Redesigning a minibinder for ribosomal protein uL24

The target is large ribosomal subunit protein uL24 from Xanthomonas oryzae pv. oryzae: MANRIKKGDQVVINTGKDKGKQGEVLRVDGDRVIVSNANLIKRHTKPNPQAGVAGGVVEREASIHISNVNIVNPATGKGERVGFKVLEDGRKLRVFRSSGEALDA

The starting binder is an 83-residue miniprotein: DRAREIIRERVRALPPGGREKLKQGIEIVNDFFDEADEEDDDEAYDQYKAIAGLFHLALDKLANDEPYDFDEFKAEIRSALNR

Backbone model:
Amino acid sequence: MANRIKKGDQVVINTGKDKGKQGEVLRVDGDRVIVSNANLIKRHTKPNPQAGVAGGVVEREASIHISNVNIVNPATGKGERVGFKVLEDGRKLRVFRSSGEALDA
Amino acid sequence: DRAREIIRERVRALPPGGREKLKQGIEIVNDFFDEADEEDDDEAYDQYKAIAGLFHLALDKLANDEPYDFDEFKAEIRSALNR
């Protein structure tokens, strides 16, 4: 339920055409993320004056569900499960479960 | 292993282009993924995450009018269940 991925995280794609590709998280939207240069799609964008969108063909990163990405542990170069460590003041610190090392040092 | 049996039943029941069955399966798999996320069992977590990922990928392909190989999806789910 809780999304551990934050903007700026390095992630690896686990499935699909981009499997094994690593990239930086550009945006987090609930349980979905936008990863730089991953899941690129071409769309015929319809004009939408309410959204300020001019029509045309664009290539954009489509969102990827968090189940299809893992945060990369820089020590191993691999996507790994991330957990939380609760600090004395009640704040939660993200850690790699394999090592206990913090992501946000 | 109730989670694995439920997922197998969902895969067996999926018709080609079964968007609604994928949505139903996603709810089940997300619940087990959330439970595994609270447990100290990394293997169960990895398994449920992989299965959830396959369901979401399939649904995304259908939503984006991308090619969707239902037989490949079933094979990948079976592989994830058997590890």

All structures and binding changes here are computed predictions, with nothing measured.

Owing to K49Y + G53N, the predicted complex weakens sharply. In the starting binder's third helix, K49 hydrogen bonds to the target's N70 and the backbone of I66 and V69, while G53 bonds through its backbone to the target's S67 and N68. The variant has no reliable docking position. Either larger residue might crowd this close approach, and the starting design remains the incumbent.

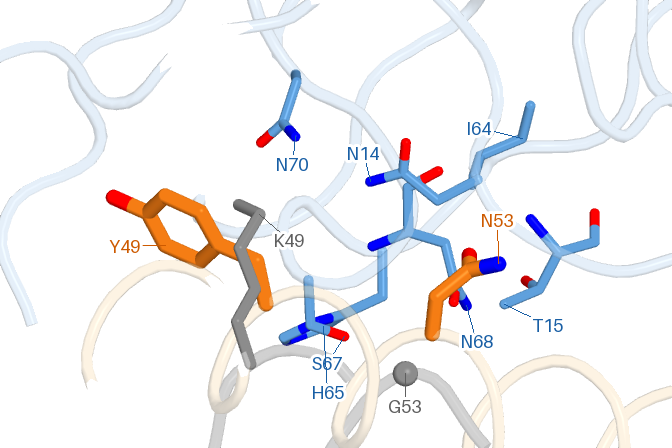
K49Y + G53N overlaid on the earlier pose near the target's S67, N68 and N70, with old side chains gray, new ones orange and target residues blue. Dashes in these pictures mark polar contacts in a single prediction; the text counts only contacts that most of the models share.

The binder is changed by A3P, and what follows is a predicted gain in binding. Neither alanine nor proline keeps steady contact with the target, so the contacts offer no explanation. Proline often suits the first turn of a helix, which may matter here. This design becomes the incumbent.

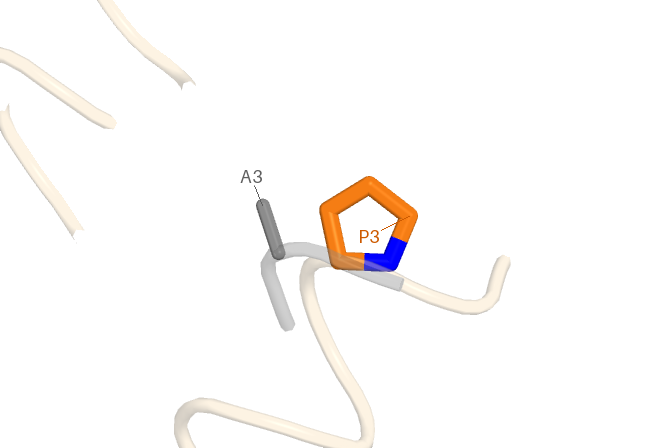
A3P, with no target residue near enough to draw.

The V11L + D34E + A75N variant is predicted to bind less tightly than the incumbent. Binder positions 11 and 75, in the first and fourth helices, make no lasting target contact before or after. In the second helix, E34 keeps the hydrogen bond that D34 makes to the backbone of the target's M1. Nothing in these contacts explains the loss, and the replacements are dropped.

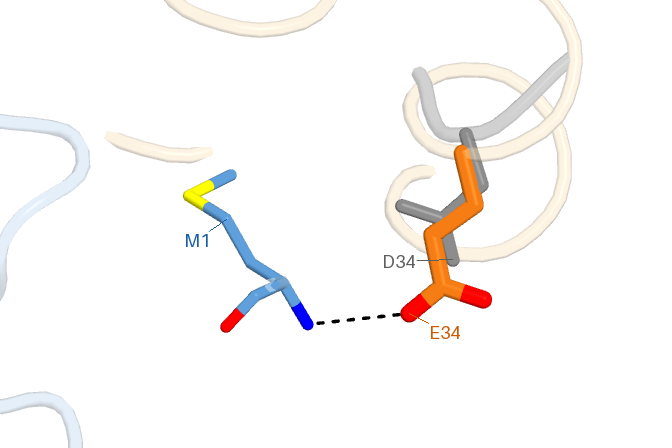
D34E beside the target's M1.

Here's what A36R + D42N + Y45V does: it lowers predicted affinity greatly, leaving the binder's placement uncertain. In the incumbent, A36 grazes the target's R81, Y45 lies against it, and D42 forms salt bridges with both R81 and the target's R97. Adding a positive charge, removing a negative one and losing a ring could each hurt beside these arginines. None is kept.

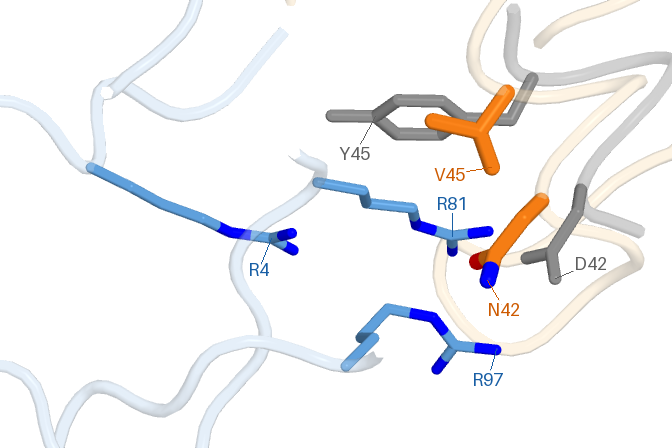
D42N and Y45V overlaid on the earlier pose near the target's R4, R81 and R97.

With F33A + D40E + D60E, the modelled complex becomes much weaker and has no dependable arrangement. The binder's F33 had rested against the target's M1, its loop residue D40 had paired with the target's R81 and R97, and D60 with the target's R32. Both acids keep their charge, so the lost ring or the acids' longer reach may be responsible. The incumbent stays.

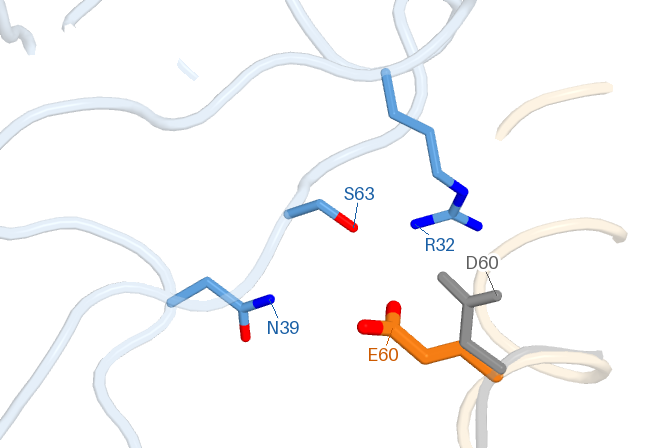
D60E overlaid on the earlier pose near the target's R32, N39 and S63.

Next comes D37Y + D42T + G53H, and the expected result is severely impaired binding, with no clear docking position. This removes D37's salt bridges to the target's R4 and R81, and D42's to R81 and R97. It also puts a ring where the binder's glycine closely approaches the target's S67 and N68. Any of these could contribute, and all are discarded.

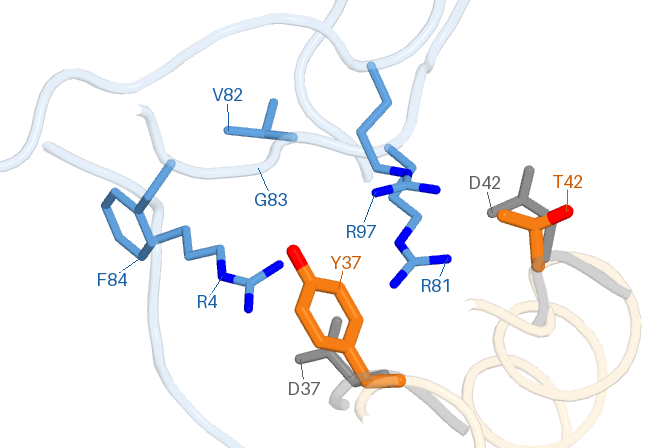
D37Y and D42T overlaid on the earlier pose near the target's R4, R81 and R97.

The variant with A75N alone is computed to bind about as tightly as the incumbent, which stays. Neither residue holds a contact with the target. This suggests that the earlier loss with V11L + D34E + A75N comes from the other two replacements or from the combination.

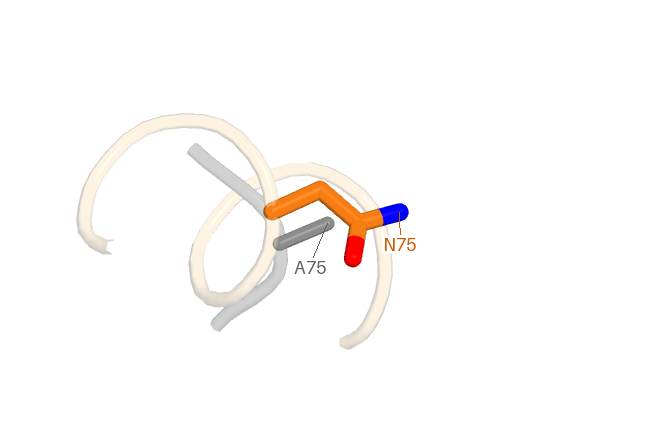
A75N, with no target residue within drawing range.

Y45D lowers predicted affinity drastically, and the binder no longer docks convincingly. An acid might seem a natural partner for the target's R81, but the tyrosine offers a broad face for the arginine to lie against. Aspartate loses that surface and adds charge near the binder's existing acids, which probably explains the result. Y45 stays.

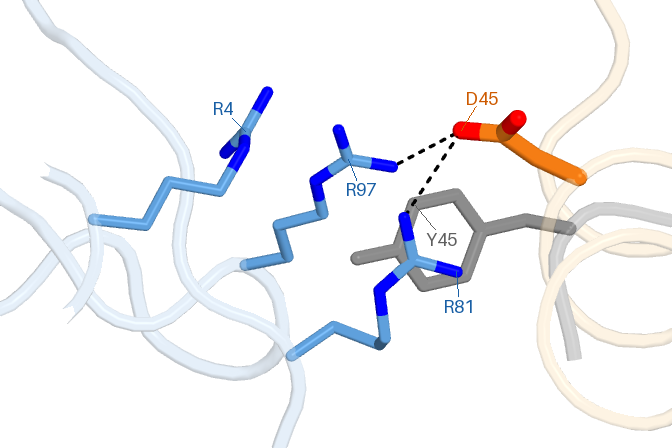
Y45D near the target's R4, R81 and R97.

Owing to D40L, the modelled complex weakens. The loop aspartate's salt bridges to the target's R81 and R97 give way to a backbone hydrogen bond with R81. Elsewhere, the binder's E38 gains a salt bridge to the target's R4, and K49 a bond to the backbone of the target's I66. These apparently cannot make up for the lost charge pairing, so D40 is retained.

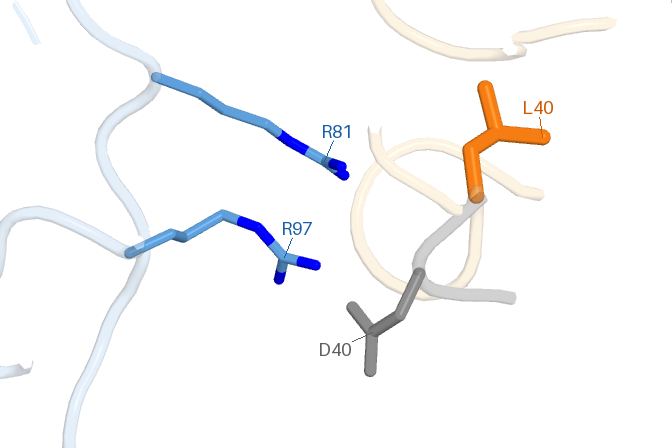
D40L beside the target's R81 and R97.

The binder is changed by F33Y + L54Q, with essentially no net effect on predicted binding. Tyrosine rests against the target's M1 as phenylalanine does, and glutamine, like leucine, only skims the target's T15 and N68. The binder's D34 loses its hydrogen bond to M1 with no evident overall cost. The incumbent is unchanged.

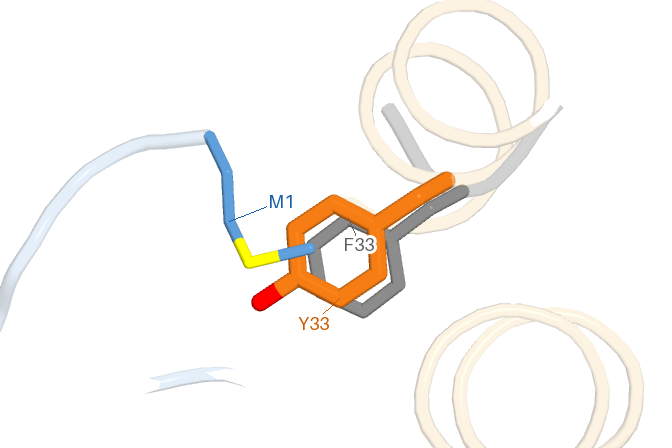
F33Y beside the target's M1.

The A52L + H56N variant is expected to bind more tightly than the incumbent. In the third helix, L52 only brushes the target's M1 and S67, as alanine did. N56 keeps the histidine's hydrogen bond and close contact with the target's H65 and adds a bond to S67, while the binder's N30 gains one to the M1 backbone. A compact amide plausibly suits this polar patch, though neither replacement is tested alone. Both are carried forward.

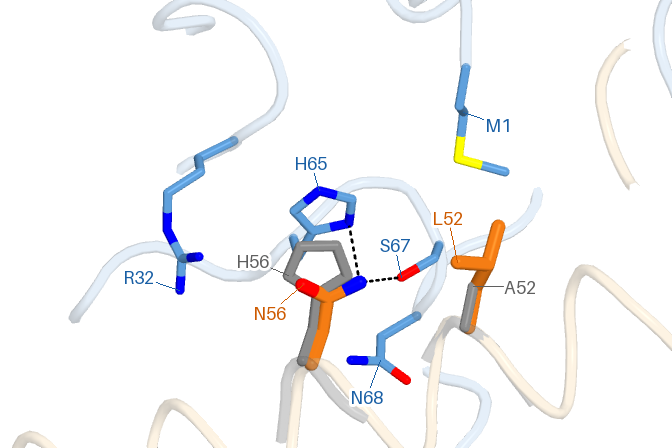
H56N and A52L near the target's M1, H65, S67 and N68.

Here's what N30Y + D37K + L52H does: it cuts predicted affinity steeply. Y30 still touches the target's M1 but loses the backbone hydrogen bond, and H52 settles against the target's S67. K37 gives up salt bridges to the target's R4 and R81 and brings a positive charge close to R4. The binder's D34 also loses its bond to M1, and D40 its bridge to R81. Charge reversal is the likeliest cause, though it is not isolated, and the incumbent stands.

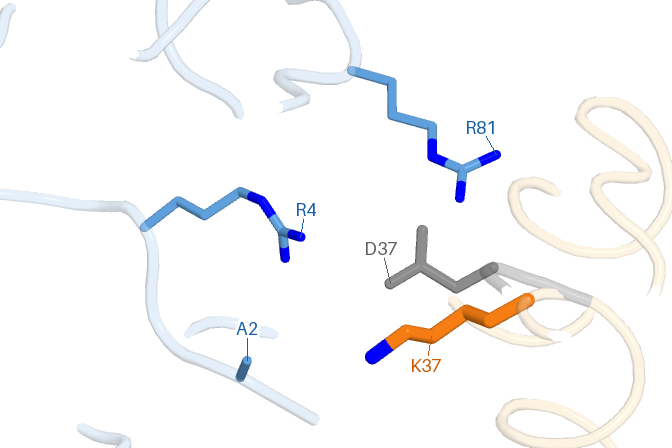
D37K near the target's A2, R4 and R81.

With F33H + D34N + Y45S, the computed complex weakens. H33 stays against the target's M1, but N34 keeps only a faint contact there in place of a hydrogen bond. S45 swaps the ring's contact with the target's R81 for a hydrogen bond. The binder's D42 and D46 now lie against that arginine, D46 with a salt bridge, while D37 loses its backbone bond to it and D40 its bridge. This rearranged grip may be a poorer substitute, and the design is set aside.

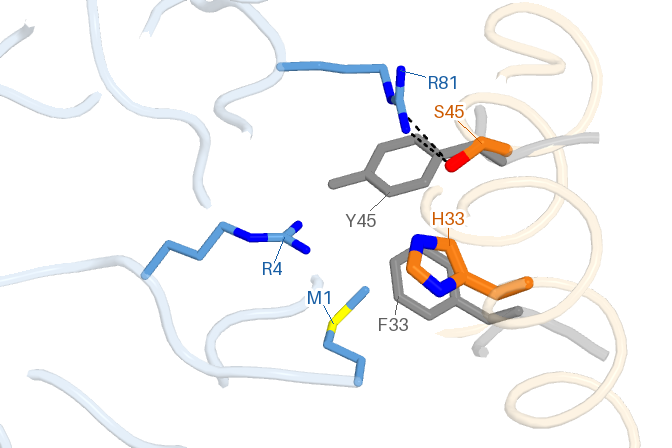
F33H and Y45S near the target's M1, R4 and R81.

The binder next receives G18S + L57Y + A75D, and what follows is enhanced binding in the prediction. Binder positions 18 and 75 have no stable target contact either way. In the third helix, L57 touches the target's T15, whereas Y57 covers both T15 and G16, although the binder's G53 loses its backbone bond to the target's N68. A flat ring may fit well over this glycine-containing loop, but the other replacements could contribute indirectly. All three enter the incumbent.

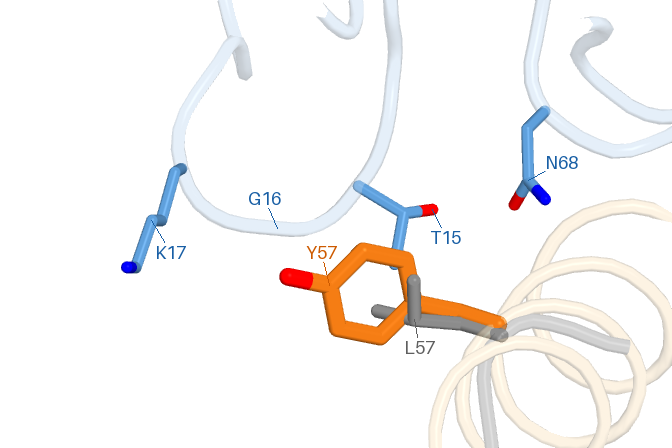
L57Y near the target's T15, G16, K17 and N68.

The N30D + K49Q variant is predicted to bind far less tightly than the incumbent, and its position on the target is unresolved. The binder's N30 had touched the target's M1 and bonded to its backbone. K49 had lain against M1 and S67 while bonding to the target's V69 backbone and N70. Aspartate cannot donate a hydrogen bond as asparagine can, and glutamine lacks lysine's charge and some of its reach, so either may be at fault. Neither is kept.

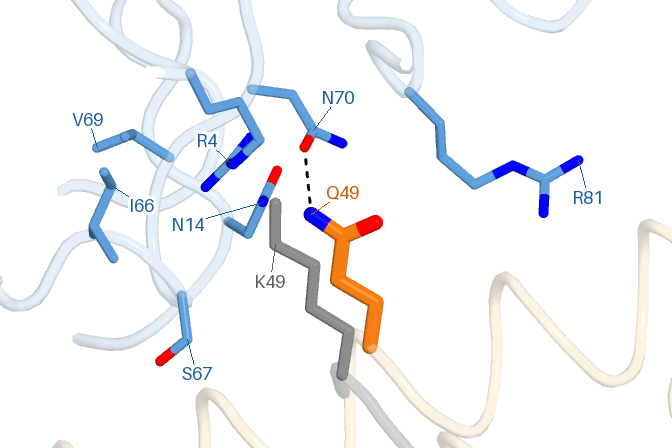
K49Q near the target's I66, S67, V69 and N70.

K49Y on its own greatly lowers predicted affinity, again without a trustworthy docked structure. A rigid ring probably cannot follow lysine's path past the target's M1 and S67 to bond with V69 and N70. This replacement could therefore account for the K49Y + G53N result, leaving the effect of G53N unknown. The lysine stays.

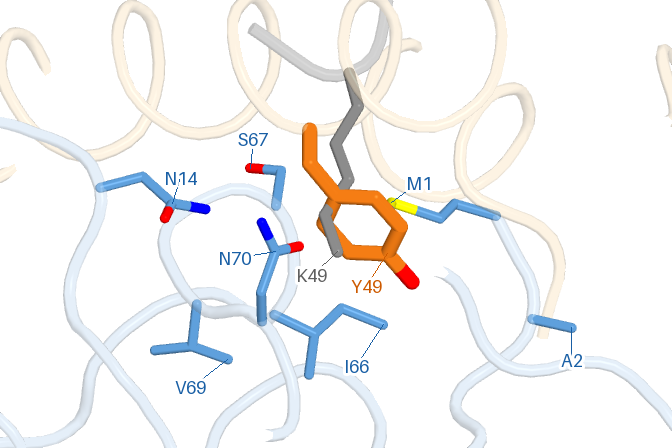
K49Y overlaid on the earlier pose near the target's M1, S67, V69 and N70.

The best design overall carries A3P + G18S + A52L + H56N + L57Y + A75D. It has a confidently modelled interface and is predicted to bind far better than the start: DRPREIIRERVRALPPGSREKLKQGIEIVNDFFDEADEEDDDEAYDQYKAILGLFNYALDKLANDEPYDFDEFKDEIRSALNR

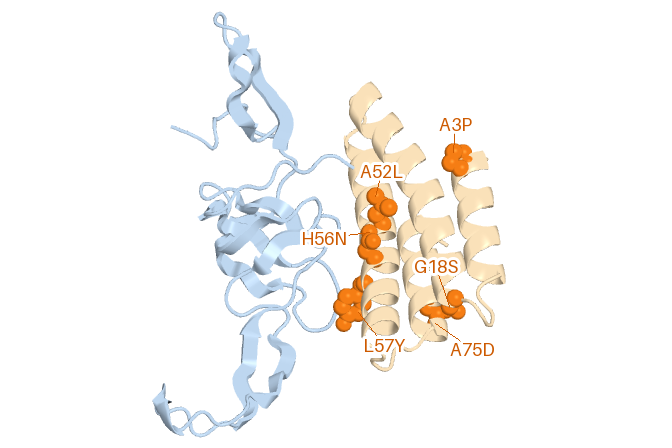
The final complex, with the target pale blue, the binder pale orange and the changed side chains as orange spheres.

The predictions favor a binder that meets this target's arginines with acids: D37 for R4 and R81, D40 and D42 for R81 and R97, and D60 for R32. They also favor an aromatic face at binder position 45 against R81, and a long, flexible lysine at 49 reaching the target's V69 and N70. The single replacements support D40, Y45 and K49 most directly.

On evidence from combined replacements, the preferred binder has a small amide at 56 for the target's H65 and S67, and tyrosine at 57 over T15 and G16. It holds the target's M1 with asparagine at 30 and a ring at 33, where tyrosine appears to serve as well as phenylalanine. Proline at 3 helps without a steady contact. The predictions argue against neutralizing or reversing the acidic cluster, shrinking Y45 or replacing K49. Glycine is the cautious choice at 53, where larger residues are tried only alongside other suspect changes.